Side-chain changes in a minibinder against GL12808

The binder covered a largely hydrophobic surface of GL12808, from Sophophora, where a floor of strands is bordered by loops and helical segments. Structures and effects alike were computed by a predictive model, and nothing was measured in a laboratory.

Target sequence: MLFARLAIGFFILELGHARNHYEIVLNSLKCRAVKESAVNEMACVLHRKRTPIIAARLNLSETFQNFEIQSTFDLFKKDNTRMNVASLKMDGCKYLGAMYENNILGKLFRRFKTFTNLPSGCPMLKGKLYEIRNYTFRSDEFPPSAPQAKWQVRTRLLRRAEVYADILLEGELVYNT

Starting binder, 63 residues in three helices: MKKLTKKQRKKVLDLLEFVIRFFSAQLPAVEVALSDNSKEEAKELIDNMIEKAIEVVIDLDNN

This is the structural model for those sequences.
């Protein structure tokens, strides 16, 4: 644990001056609200595939006191065989609070929240427009080596054990030679 | 537990970092999951993620 944390910290500091030999490309971003769920509006936009820029909007028809987030990260082989790398299920209210906590790893990964008006916890309010505003994926924040594969991230939002929203992000790395 | 070469261990760490950094919001999710579970359950969650990453790296190296 301590050794792995030191290695990650050291590696991140060196990346501040490293040049990656790949670009991050987002191929698709799809958002879907489940029919007859408590969602007035859900939309997302992929503004630019290379050096990507994304935006999203969410408006709820009810105040949510609790919700869950389920997320999976998959890689695809050239023959399209799926390989699951990560599967996480988490309390959404605690997730919102954690984005505002001050810790070393959190600081390195919290640039995301500066592009949003997400709250620091529940409830998520009826009628409030929640947004991600032109969030950029910067390749210089990523490790210098990463699998050259297509990948897919699926995130589901659940309330009372029922999915009310589904987000699918697809992309790949393109190595520059 | 499978024994990794030094090169393979670096690939596993890079893959895990790529996943985490790609989801700049995902690292808090691991911390939240740990806070809701016992120490033993939290360790099992992390070990499972590492095991999956190891399997992926080995599979990609063989192809």
């Amino acid at each position: 644990m301590l050794f792995a944390r030191l290695a990650i910290g050291f590696f991140i500091l060196e990346l501040g001056h490293a040049r990656n030999h790949y670009e991050i490309v987002l191929n698709s971003l799809k958002c879907r609200a489940v029919k007859e769920s408590a969602v007035n509006e859900m939309a997302c936009v992929l503004h630019r595939k290379r050096t990507p820029i994304i935006a999203a909007r969410l408006n709820l028809s009810e105040t949510f006191q609790n919700f869950e987030i389920q997320s999976t990260f998959d890689l695809f082989k050239k023959d399209n065989t799926r390989m699951n790398v990560a599967s996480l299920k988490m309390d959404g209210c605690k997730y919102l609070g954690a984005m505002y906590e001050n810790n070393i790893l959190g600081k390195l990964f919290r640039r995301f929240k500066t592009f949003t008006n997400l709250p620091s916890g529940c409830p998520m309010l009826k009628g409030k427009l929640y947004e991600i505003r032109n969030y950029t994926f910067r390749s210089d924040e990523f490790p210098p080596s990463a699998p050259q594969a297509k990948w897919q991230v699926r995130t589901r939002l659940l309330r009372r054990a029922e999915v009310y929203a589904d987000i699918l992000l697809e992309g790949e790395l393109v190595y520059n030679t | 537990m499978k024994k990794l070469t030094k090169k393979q261990r670096k690939k596993v760490l890079d893959l895990l970092e790529f996943v985490i950094r790609f989801f700049s919001a995902q690292l808090p999710a691991v911390e939240v999951a740990l806070s809701d579970n016992s120490k033993e359950e939290a360790k099992e969650l992390i070990d499972n993620m590492i095991e999956k990453a190891i399997e992926v790296v080995i599979d990609l190296d063989n192809n």

The binder's first helix laid Leu15, Phe18, Phe22 and Phe23 against the target's strands and neighboring loops. Its second helix met target Met90 and Lys94, and its third ran beside target Lys77 and Met83. Each step was compared with the parent, meaning the best design up to that point.

In step 1, F18I left predicted affinity about the same. In the first helix, phenylalanine had touched target Phe73, Phe142, Pro143, Ala146, Trp151 and Leu173. Isoleucine lost the aromatic partners but kept the others, suggesting that a smaller hydrophobic group sufficed. The parent was retained.

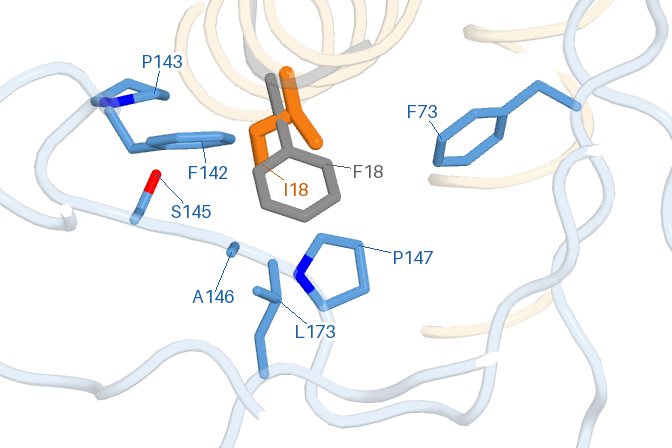
F18I near target Phe73, Phe142, Pro143 and Leu173, with the old side chain gray, the new one orange and target residues blue. These views use one predicted model apiece and draw its polar contacts as dashes; only those that persist from model to model count as bonds in the text.

Step 2, S24T, was computed to be neutral and was not kept. At the end of the first helix, threonine preserved serine's contact with target Phe109 but lost its hydrogen bond to target Tyr135, which apparently contributed little.

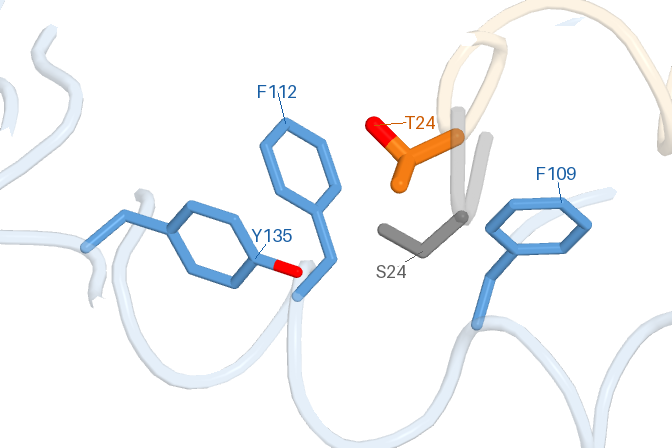
S24T beside target Phe109, Phe112 and Tyr135.

With F18M/N63Q in step 3, predicted binding was essentially unchanged, and the parent stayed. Methionine, flexible and nonpolar, lost target Phe142 and Trp151 but reached Pro147. At the binder's C terminus, where asparagine had only grazed target Lys77, glutamine lay against it and hydrogen-bonded to the backbone of target Lys78. Binder Asp59 lost its salt bridge to Lys77, so gains and losses may have canceled.

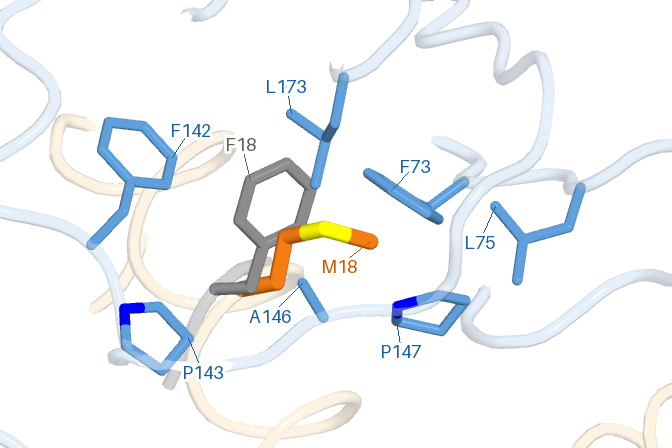
F18M among target Phe73, Pro143, Ala146, Pro147 and Leu173.

Step 4 introduced R21N, with no clear effect on predicted affinity. The first-helix arginine had rested on target Glu141 and Phe142 and hydrogen-bonded to the Glu141 backbone. The shorter asparagine kept only Phe142, implying that the bond was dispensable. The change was not retained.

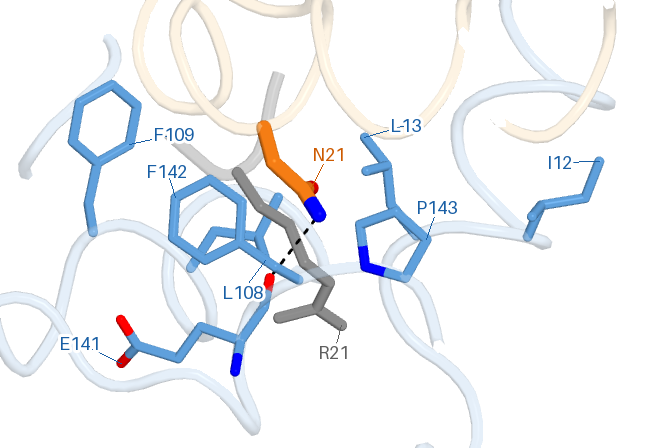
R21N near target Glu141, Phe142 and Pro143.

In step 5, L15Q made predicted binding far weaker and was rejected. Leucine in the first helix had sat against target Val85 and Pro147. The variant could not be placed reliably on the target, so its contacts were unknown, but a polar amide would plausibly be costly between these nonpolar side chains.

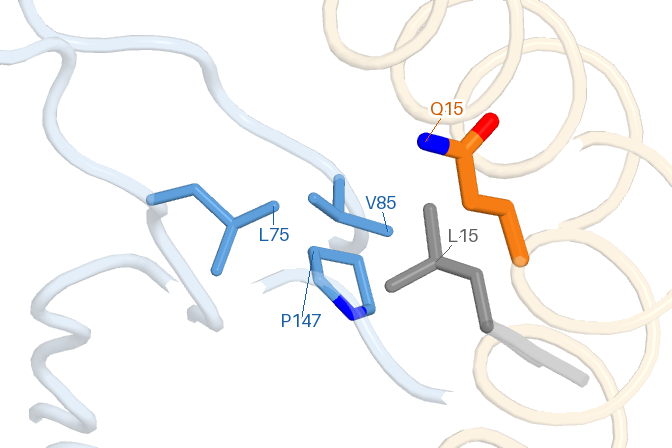
L15Q laid onto the earlier design's pose, with target Leu75, Val85 and Pro147.

R21H, in step 6, was predicted to bind about as tightly as the parent, which stayed in place. Histidine reproduced arginine's contacts with target Glu141 and Phe142, including the backbone hydrogen bond. Together with R21N, this suggested that the position did not need a long, positively charged side chain.

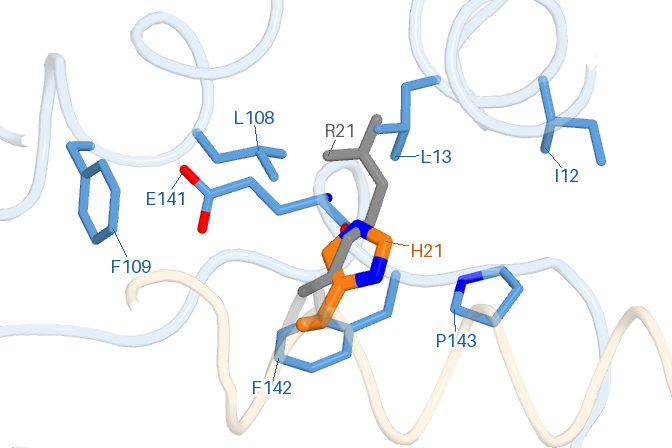
R21H beside target Glu141, Phe142 and Pro143.

Predicted affinity held level with E31N in step 7. Glutamate in the second helix had lain near the like charge of target Glu101, whereas asparagine made no consistent target contact. Any repulsion relieved was probably minor, and the change was not carried forward.

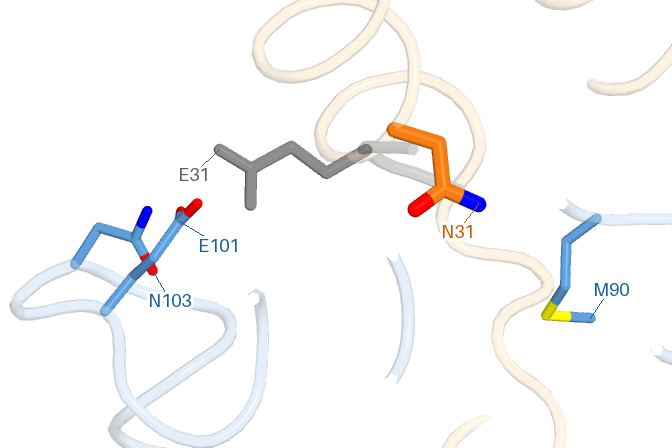
E31N with target Met90, Glu101 and Asn103.

In step 8, L27G raised predicted affinity and gave the new parent. Leucine, in the loop after the first helix, had contacted target Leu105 and Phe109, while glycine only brushed the patch around target Tyr95 and Phe109. The binder shifted, bringing its Leu15 to target Leu75 and its Phe23 to target Ser71 and Leu88. A smaller, more flexible loop residue may have let the helix settle better on the strands.

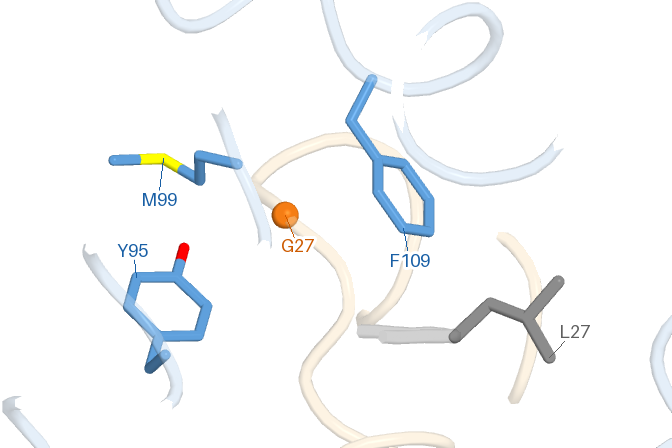
L27G near target Tyr95, Met99 and Phe109, with the old binder laid onto the new pose.

Step 9, F22I/Q26P, made little difference to predicted binding and was set aside. Isoleucine in the first helix retained target Phe73, Phe137, Phe142 and Trp151 but lost Val153 and Leu169. Proline in the loop gave up glutamine's contacts, including a backbone hydrogen bond to target Tyr95. Binder Phe23 picked up target Thr72 and Val153, perhaps compensating.

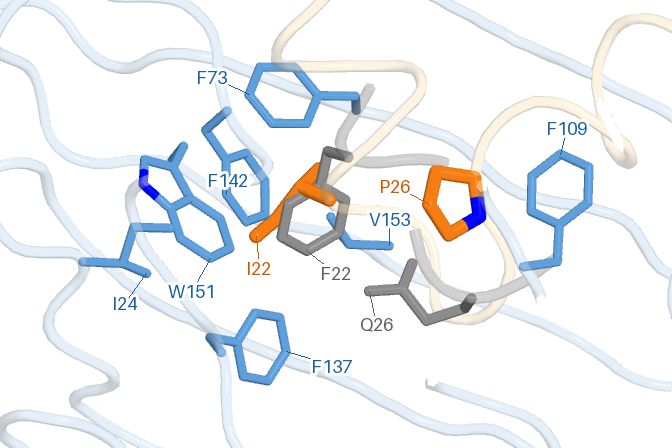
F22I/Q26P with target Phe73, Phe137, Phe142, Trp151 and Val153.

D14Y/V56N was computed to be neutral in step 10, leaving the parent as it was. Tyrosine in the first helix traded aspartate's hydrogen bond to target Ser145 for packing along Pro143 to Ser145. In the third helix, asparagine kept valine's contact with target Met83, added Leu75 and bonded to the Asn84 backbone. These added contacts brought no evident net benefit.

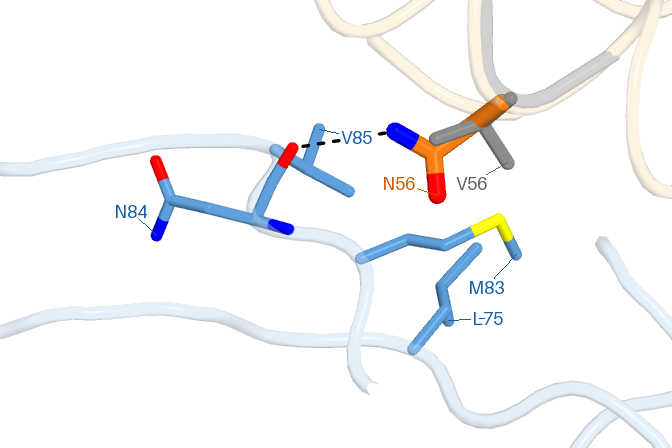
V56N beside target Leu75, Met83, Asn84 and Val85.

With P28G/V56F in step 11, predicted affinity rose sharply, and both changes were carried forward. The loop proline had leaned on target Tyr95, Ala98, Met99 and Phe109, whereas glycine scarcely reached Phe109. Phenylalanine extended the third helix's contact from target Met83 to Leu75 and Ala149. Better filling of this nonpolar patch, a freer loop, or both could account for the gain.

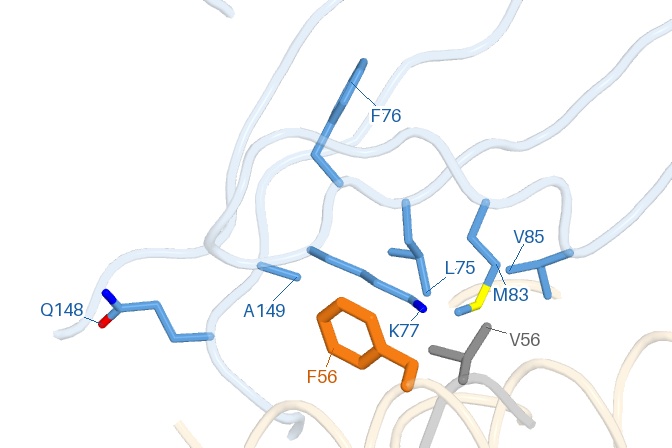
V56F among target Leu75, Lys77, Met83 and Ala149.

Step 12, F22W/E31L, was computed to be strongly unfavorable and was discarded. Tryptophan kept most of phenylalanine's partners and added target Ile24 and Leu26, but lost Val153. Binder position 31 exchanged target Phe109 for Leu105, and the backbone of binder Gln26 lost its hydrogen bond to target Tyr95. The larger ring may have disturbed the fit, but its effect could not be separated from that of the leucine.

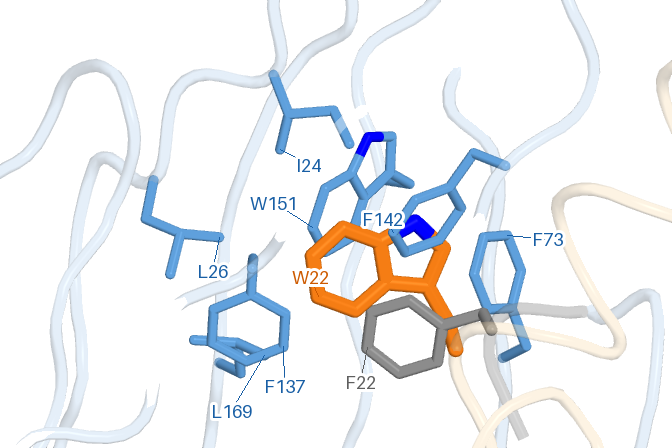
F22W among target Ile24, Leu26, Phe73, Phe137 and Trp151.

In step 13, F56L caused a large fall in predicted affinity, so phenylalanine stayed. Leucine still met target Leu75 and Met83 and added Lys77, but no longer reached Ala149. Hydrophobicity alone thus seemed insufficient in this parent, and the ring's reach or flat shape probably mattered.

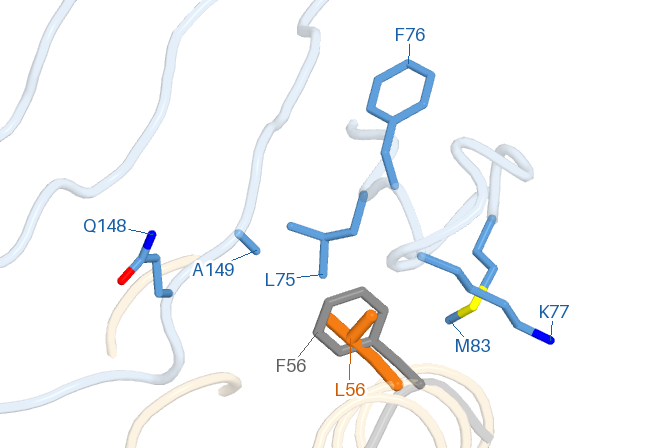
F56L near target Leu75, Lys77, Met83 and Ala149.

The F18N variant of step 14 was predicted to bind far more weakly and was dropped. Asparagine hydrogen-bonded to target Tyr22 and touched Pro143 and Ala146, but lost the ring's contacts with target Ile24, Phe73, Phe142 and Leu173. Since isoleucine and methionine had been tolerated in an earlier parent, the likely requirement was nonpolar bulk, which a hydrogen bond did not replace.

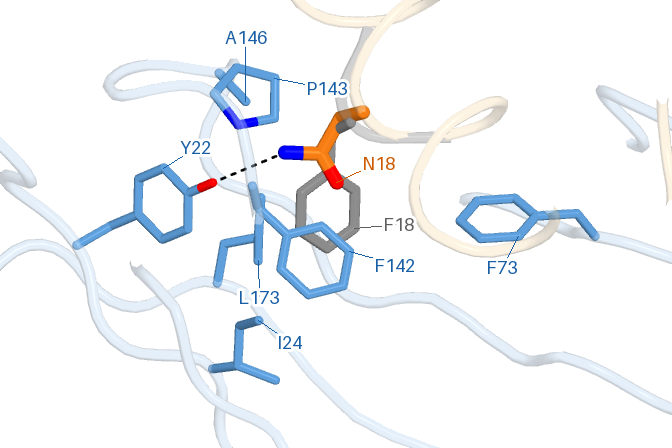
F18N with target Tyr22, Ile24, Phe73, Phe142 and Leu173.

Step 15, V30L, made predicted binding stronger and entered the parent. Both side chains, in the second helix, made only glancing contact with target Leu88. Elsewhere, binder Glu55 came to rest against target Lys77. The contacts did not clearly explain the gain.

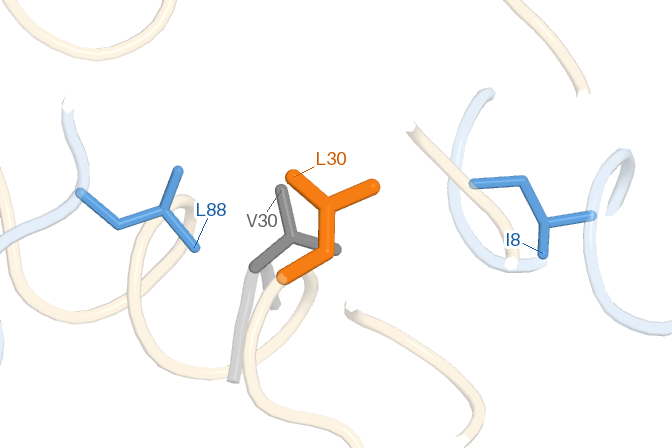
V30L near target Ile8 and Leu88.

With F22M/E31L in step 16, predicted affinity fell steeply, and neither change was kept. Methionine held the target's aromatic cluster and added its Ile24, but lost Val153 and Leu169. Leucine met target Leu105 and Leu108, where glutamate had only skimmed Phe109. Binder Gln26 lost its hydrogen bonds to target Tyr95 and Tyr135. The overlap with step 12 cast suspicion on E31L, although both variants had also replaced binder Phe22.

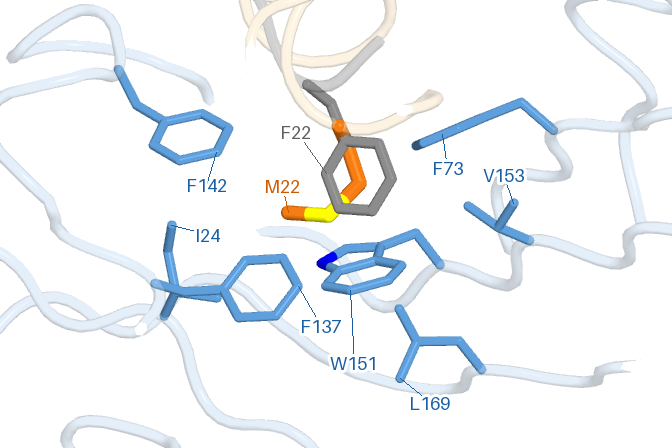
F22M among target Phe73, Phe137, Trp151, Val153 and Leu169.

In step 17, F23E/F56Y weakened predicted binding, and the parent was retained. Glutamate in the first helix stayed against target Phe73 and Leu88 but lost Ser71 and Val153. Tyrosine preserved the contacts of binder Phe56 and added a hydrogen bond to the backbone of target Gln148. A charge on the hydrophobic strands seemed the likelier cost, though neither change was tested alone.

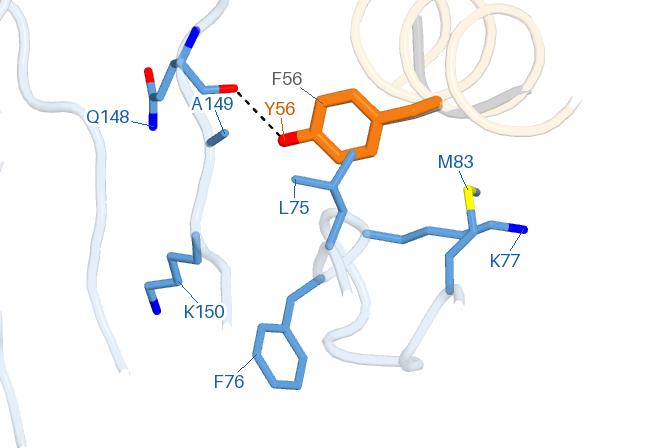
F56Y beside target Leu75, Met83, Gln148 and Ala149.

Step 18, R21W/N48Q, was computed to be highly unfavorable and was rejected. Tryptophan kept target Glu141 and Phe142, adding Pro143 and a bond to the Glu141 backbone. In the third helix, glutamine bonded to target Asn84, whereas asparagine had bonded to the Val85 backbone. Binder Asn37 lost contact with target Lys89, and binder Glu41 lost its salt bridge to that lysine. Either larger side chain might have unsettled the binder along these strands.

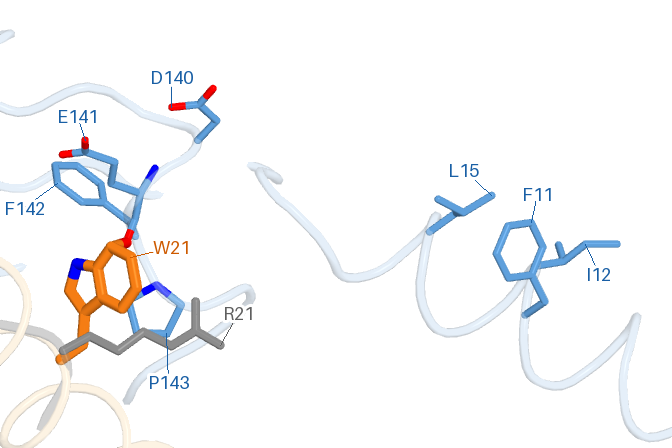
R21W near target Asp140, Glu141, Phe142 and Pro143.

The best design overall came from step 15 and carried L27G/P28G/V30L/V56F. It had a confidently modelled interface and was predicted to bind far more tightly than the starting binder.

Final sequence: MKKLTKKQRKKVLDLLEFVIRFFSAQGGALEVALSDNSKEEAKELIDNMIEKAIEFVIDLDNN

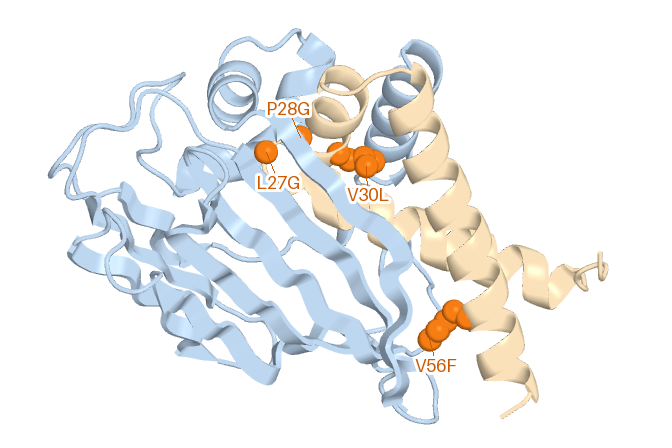
The final complex, with the target pale blue, the binder pale orange and side chains that differ from the start as orange spheres.

The predictions favored a hydrophobic first-helix face, with binder Leu15 against target Leu75 and Pro147, and binder Phe18, Phe22 and Phe23 gathered around target Phe73. Position 18 appeared to need nonpolar bulk but not necessarily a ring. On the third helix, they favored phenylalanine at position 56, spanning target Leu75, Met83 and Ala149. They also favored glycine at binder position 27 and leucine at 30, while glycine at 28 was supported only together with Phe56. Polar contacts lined this core, including binder Gln26 with target Tyr95 and Tyr135, binder Asn48 with the target Val85 backbone, and salt bridges from binder Asp36, Glu41 and Glu55 to target Lys94, Lys89 and Lys77, respectively.

The predictions argued against polar amides at binder positions 15 and 18 and against leucine at 56. Tryptophan or methionine at 22 with leucine at 31, glutamate at 23 with tyrosine at 56, and tryptophan at 21 with glutamine at 48 were disfavored as pairs, with each partner's share unresolved.